User: How does this 70-residue minibinder sit on its target, a type III secretion system protein from Proteus mirabilis?

Target: MRLPLKHQALISAIAQRQKKIEKEQLKYKKLITEAEQKKKEQEQLISALKSEVPAYEKAGIYSIHSFHQQRRKQAIVLHSINFYVAQVEEIKDKLNDLEKQSEALKKQRQKAVKKQIK

Starting design: PSAEEQKQIDIAMFLGMGRKTFNKVAAKKKAGTASKRVIRALIDMVEAILDFFPDDPEINELFKRTLELQ

In silico complex, binder last:
Amino acid sequence: MRLPLKHQALISAIAQRQKKIEKEQLKYKKLITEAEQKKKEQEQLISALKSEVPAYEKAGIYSIHSFHQQRRKQAIVLHSINFYVAQVEEIKDKLNDLEKQSEALKKQRQKAVKKQIK
Amino acid sequence: PSAEEQKQIDIAMFLGMGRKTFNKVAAKKKAGTASKRVIRALIDMVEAILDFFPDDPEINELFKRTLELQ
């Protein structure tokens, strides 16, 4: 027995909406993965820069001028570390927001599936 | 390399780093996603570069542009 054309159109509209929600979920998964990769890269830079700091402290010091130049280079490295730490905190905030949006979309999809079953 | 050549190598390296970082933060500010924390951290980094090369005109210009992000 065939469903009326109105019921077929309604079923198709529901399926289209579900496909749209699924596409949006994949978008958020991709954005989260990209943000996590960026965070990892910044954390690796921070670790590498931190490992350079002791080398500036142990470098040979031949004069007062040379000592001051080495300390200035060290200050630039320490401020660069601080900048990358600030970027990691921003990425953490972005990840938290993306995860909340992804979870809200998941609940929206589950609610729509339950109504479809009724 | 001579002392002057080393100075120009250091200027090119730190100016390049400062400009690249500035461009990232400026793009974030235009998009409305740059935190005050990141802008302050950029200012501190560029100021440390300027303190090392206080007379370099390109570093001075970069610092002025960086302050305008506030």

Model: It lays two helices against a helical stretch of the target. Binder T21, V25, V38, A41 and L42 gather around target F83, while binder F14, A48, I49 and F52 cover target I76. Salt bridges link binder D10 to target K73 and binder K28 to target E90. All structures and binding effects here are computed, and none has been checked by experiment.

User: What does S35H do in the loop between those binder helices?

Model: It is predicted to impair binding. Serine rests against target E90 and hydrogen-bonds to it, including through the backbone. With histidine, the binder cannot be placed reliably, perhaps because the bulky ring suits this turn poorly. The starting design remains the baseline, the best design so far.

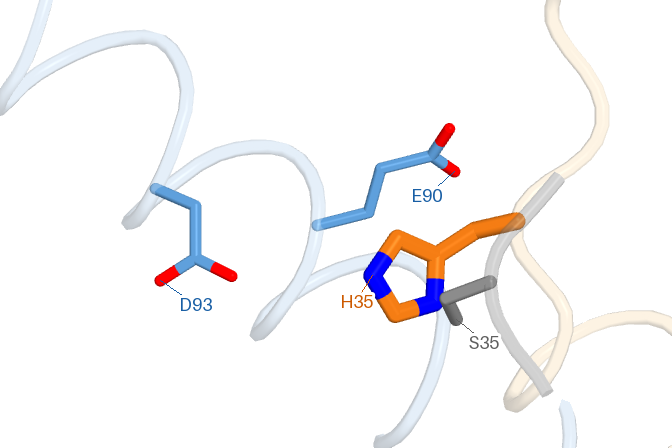
S35H beside target E90 and D93, with the old side chain gray, the new one orange and target residues blue. Only one of the repeated predictions is pictured each time, with dashes for its possible hydrogen bonds; the description keeps to bonds found in a majority of the models.

User: And V38N, in helix 2?

Model: The predicted effect is negative, so valine stays. It nestles against target F83, A86 and E90, whereas the asparagine variant has no dependable modelled position. A polar amide probably matches this largely nonpolar patch badly.

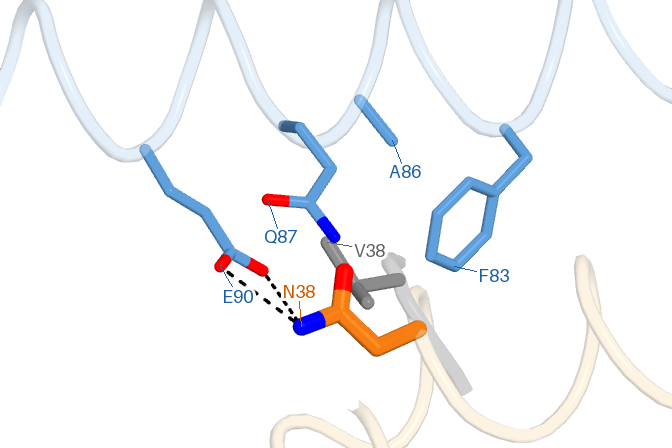
V38N with target F83, A86, Q87 and E90.

User: Back in the loop, what about S35D?

Model: This edit is predicted to improve binding and joins the baseline. Aspartate still touches target E90, but loses the hydrogen bonds and sits near the like charges of target E90 and D93. Elsewhere, binder F14 gains contact with target K73, and binder K28 nears the similarly charged target K38. These contacts do not readily explain the gain. Aspartate often caps the start of a helix and may steady helix 2.

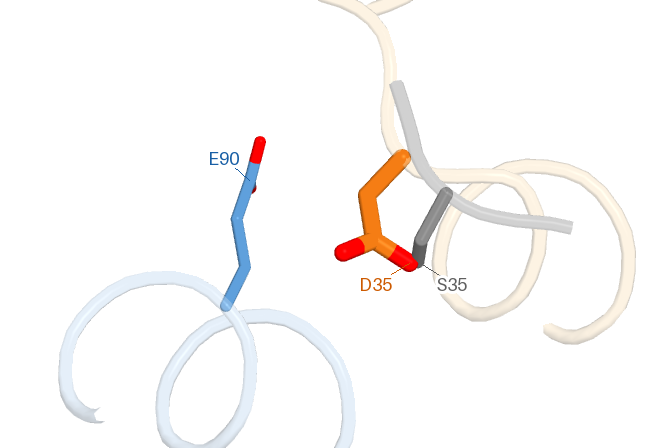
S35D next to target E90.

User: What if D35K reverses that charge?

Model: The predicted effect is strongly negative, and D35 is kept. Lysine might seem a natural partner for target E90 and D93, yet no convincing bound arrangement emerges. Both lysine and histidine cap helices less well than serine or aspartate, so local shape may matter more here than charge pairing.

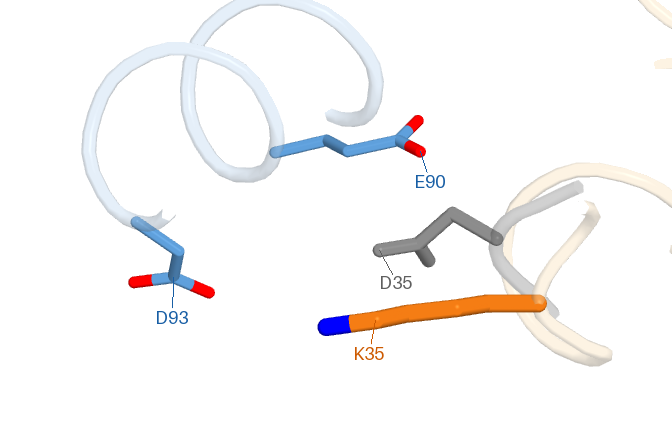
D35K alongside target E90 and D93.

User: How does K24Q in helix 1 fare?

Model: Binding is predicted to improve, and Q24 is carried forward. The lysine has no consistent target partner, and glutamine only grazes target Q87. Binder K28 also ceases to sit near target K38, so reduced repulsion between positive charges may contribute.

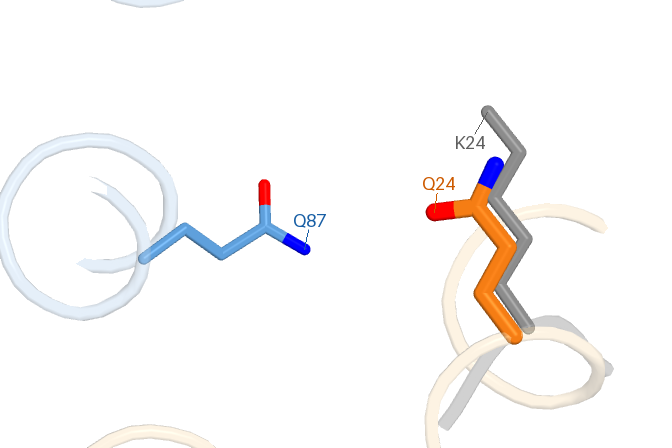
K24Q with target Q87.

User: What happens with V38L?

Model: It is predicted to impair binding, so the baseline stands. Valine now contacts target F83, A86, Q87 and E90, and leucine keeps all but E90. Binder D35 and R37 lose their packing against target E90 and E89, respectively, although binder Q24 gains a hydrogen bond to target Q87 and binder K28 leans on target E90. The longer side chain may unsettle the neighboring loop.

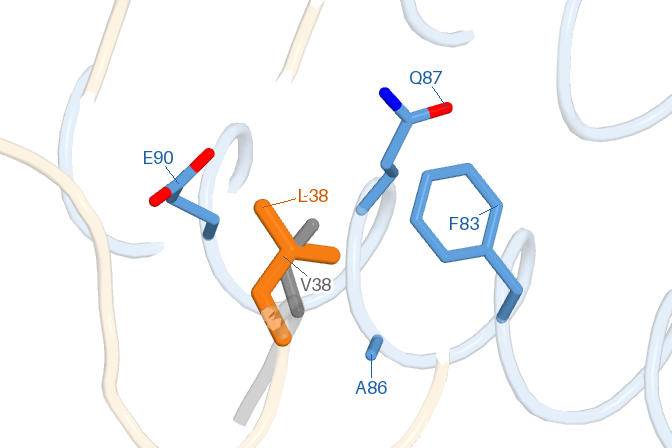
V38L among target F83, A86, Q87 and E90.

User: And F52D, at the far end of helix 2?

Model: Predicted binding is greatly impaired, and the edit is dropped. The phenylalanine ring spans target Q69, R72, K73 and I76, while aspartate reaches only R72 and I76. The nearby positive charges apparently do not repay the lost surface or the cost of shielding a carboxylate from water.

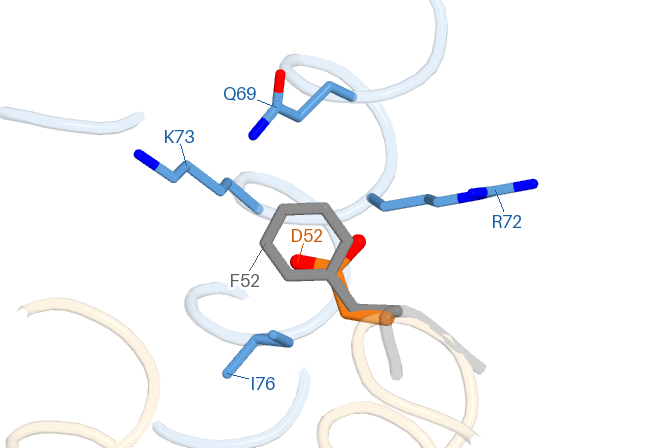
F52D with target Q69, R72, K73 and I76.

User: What does M45F do in the middle of that helix?

Model: The predicted effect is neutral, so M45 stays. Phenylalanine keeps methionine's contacts with target H79 and S80 and adds I76, while binder Q24 hydrogen-bonds to target Q87. However, binder R37, D44 and I49 lose packing against target E89, H79 and I76, respectively. The gains and losses may cancel.

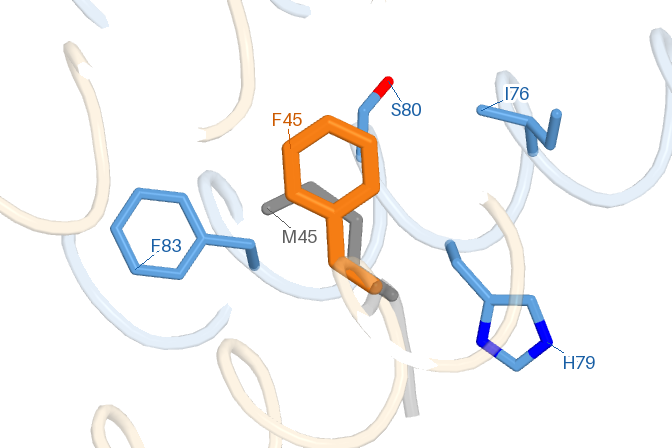
M45F facing target I76, H79, S80 and F83.

User: How about V38F?

Model: Its predicted effect is negative, and valine is retained. The ring touches the same target residues, and binder Q24 and K28 gain hydrogen bonds to target Q87, with Q24 also meeting target F83. Binder D35, though, loses contact with target E90. As with leucine, extra bulk may displace the loop.

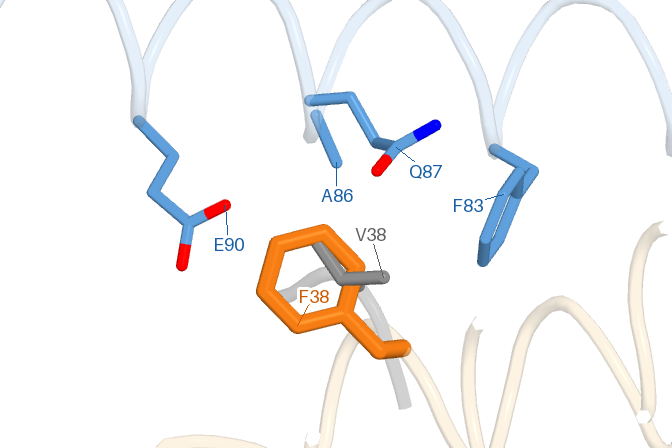
V38F amid target F83, A86, Q87 and E90.

User: And the smaller side chain of V38A?

Model: That is predicted to impair binding severely, leaving the baseline unchanged. Without valine's packing, the binder's placement becomes uncertain. Alanine probably leaves a gap, suggesting that this site prefers both valine's size and its nonpolar character.

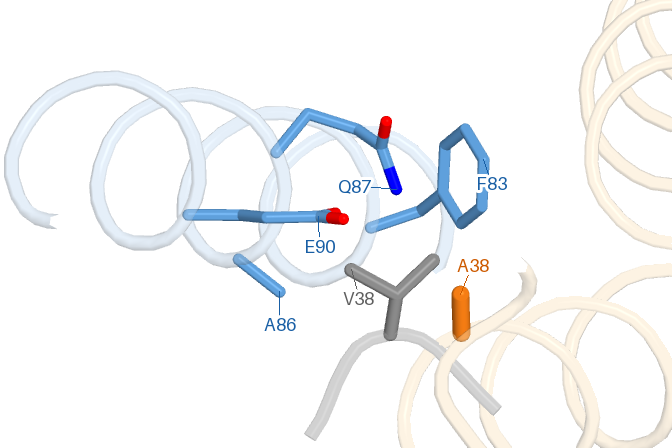
V38A with target F83, A86, Q87 and E90.

User: What comes of F14E in helix 1?

Model: Predicted binding is about the same, and F14 stays. The ring lies against target K73 and I76, whereas glutamate merely brushes I76, and binder D10 loses its salt bridge to target K73. The contacts do not explain why these losses are tolerated.

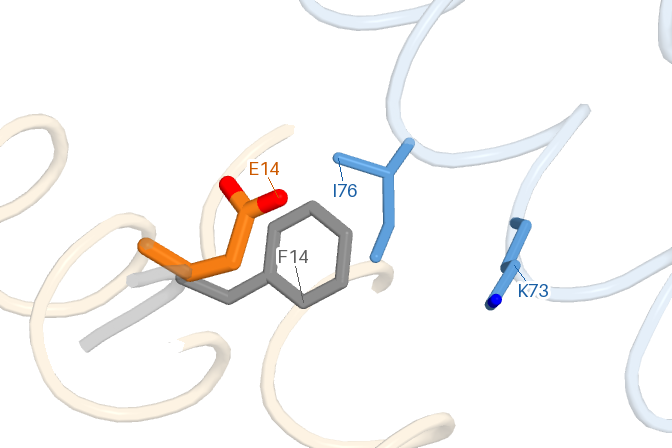
F14E near target K73 and I76.

User: What about a trial combining A41K, D44S, A48G and F52E along helix 2?

Model: Together they have a strongly negative predicted effect, and none is adopted. The original residues cover the target from Q69 through I76 and H79 to F83, but the variant yields no trustworthy complex. Glycine may weaken the helix, and F52E may share the drawback of F52D, though this trial cannot single out a cause.

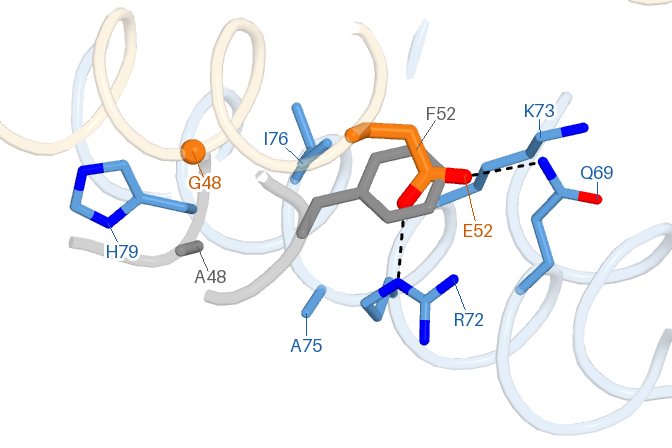
F52E and A48G with target Q69, R72, K73, A75, I76 and H79.

User: What does A48S do alone?

Model: It leaves predicted binding essentially unchanged. Serine touches target I76 and H79 just as alanine does, so there seems to be room for a small hydroxyl. The baseline keeps A48.

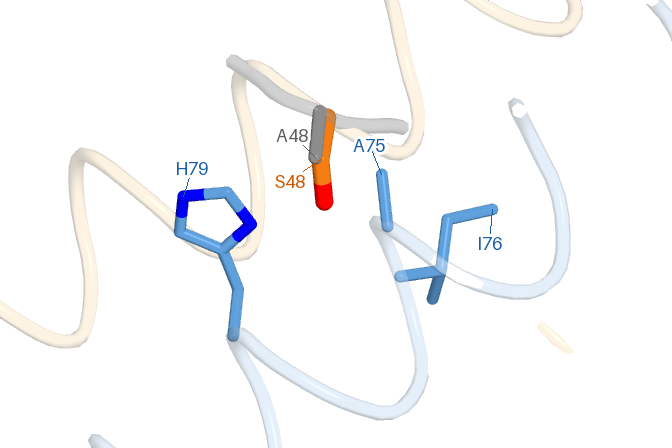
A48S beside target A75, I76 and H79.

User: How do M13K, T21A, D35S and F52A fare together?

Model: The predicted effect is positive, and all four enter the baseline. In helix 1, K13 forms a salt bridge with target E52 where methionine has no steady partner, and A21 preserves threonine's contact with target F83. In the loop, S35 replaces charge repulsion with a hydrogen bond to target E90. Binder A52 gives up the ring's contacts with target K73 and I76, but still touches target R72 and makes a backbone hydrogen bond to target Q69.

Elsewhere, binder Q24 and K28 gain hydrogen bonds to target Q87. Binder R37 trades its salt bridge with target D93 for packing against target A86, and binder V38 loses target F83. No single edit can take the credit.

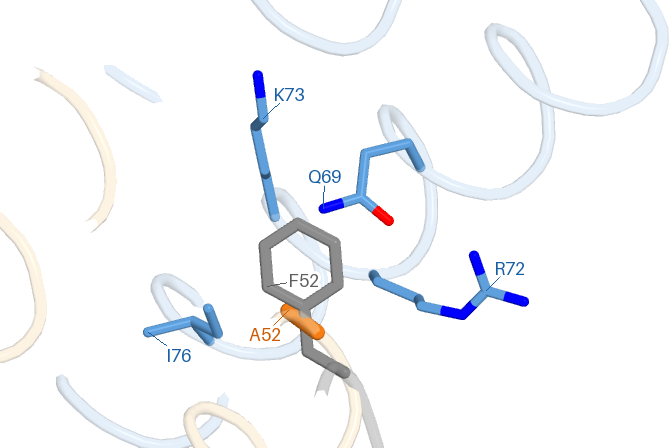
F52A with target Q69, R72, K73 and I76.

User: And D44T in helix 2?

Model: The predicted effect is neutral, so D44 remains. Either side chain rests against target H79, although with threonine, binder A48 loses its own contact there. A negative charge appears unnecessary at binder position 44.

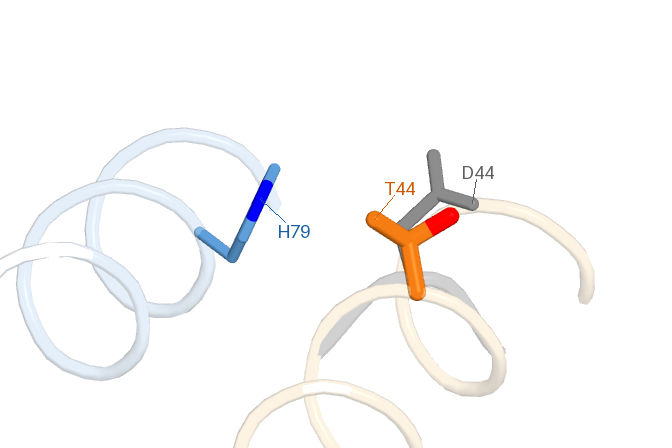
D44T next to target H79.

User: What about A41K by itself?

Model: Predicted binding holds level, and A41 stays. Lysine keeps the contact with target F83, plausibly through its hydrocarbon stem. Binder V38 regains that ring as binder M45 loses it, and binder R37 forms a salt bridge with target E89. On this baseline, at least, lysine is tolerated.

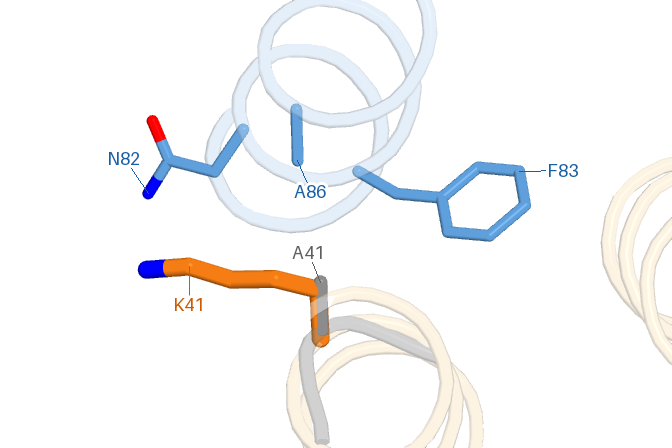
A41K with target N82, F83 and A86.

User: What does K28I do in helix 1?

Model: It makes no clear difference to predicted binding, so K28 is kept. Lysine's hydrogen bond to target Q87 and salt bridge to target E90 give way to a glancing contact with Q87. Those polar links may contribute little because water competes for them.

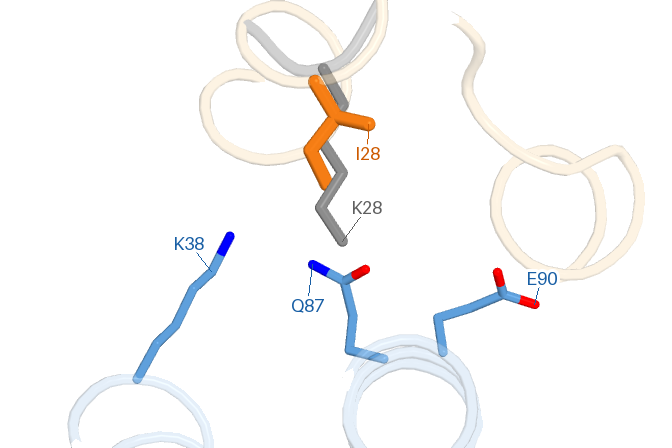
K28I alongside target K38, Q87 and E90.

User: And L42M in helix 2?

Model: Its predicted effect is neutral, and L42 remains. Both nonpolar side chains lie against target F83, which may explain the tolerance. Binder S35 adds a backbone hydrogen bond to target E90, and binder V38 regains target F83, without evident benefit.

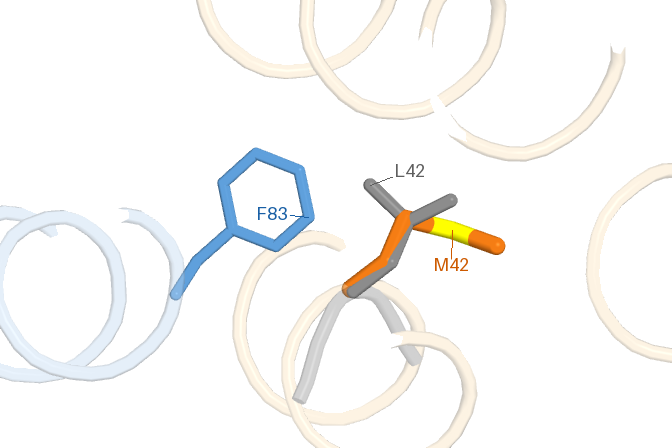
L42M beside target F83.

User: Which design is best overall?

Model: It is the one carrying M13K, T21A, K24Q and F52A, with position 35 back at serine. It is predicted to bind far better than the start, and its interface is modelled with confidence.

Final design: PSAEEQKQIDIAKFLGMGRKAFNQVAAKKKAGTASKRVIRALIDMVEAILDAFPDDPEINELFKRTLELQ

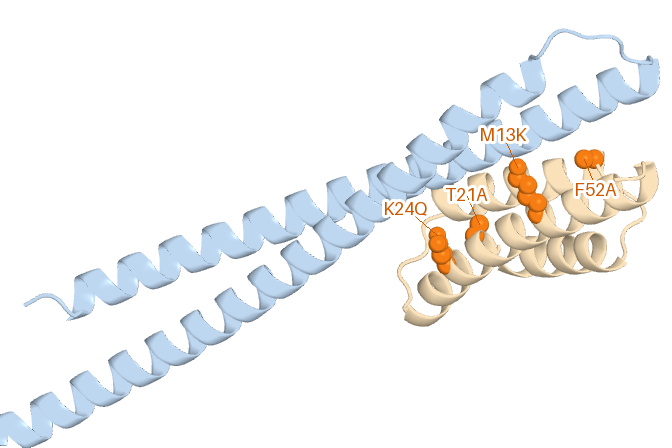
The final complex, with the target pale blue, the binder pale orange and side chains that differ from the start as orange spheres.

User: What does this target want from a binder?

Model: The predictions favor a nonpolar face, with binder A21, V25, A41, L42 and M45 around target F83, and binder F14, A48 and I49 over target I76. Binder position 38 is especially selective, preferring valine to every replacement tried, while 14, 41, 42, 44, 45 and 48 each tolerate an alternative.

Around that core, the favored design pairs binder K13 with target E52, binder Q24 with target Q87 and binder A52 with target Q69, although K13 and A52 are supported only as part of a combination. The salt bridges from binder D10 and K28 each appear dispensable. For binder position 35, the predictions favor serine or aspartate. They argue against histidine or lysine there, an acidic residue at 52, and a smaller, bulkier or polar side chain at 38.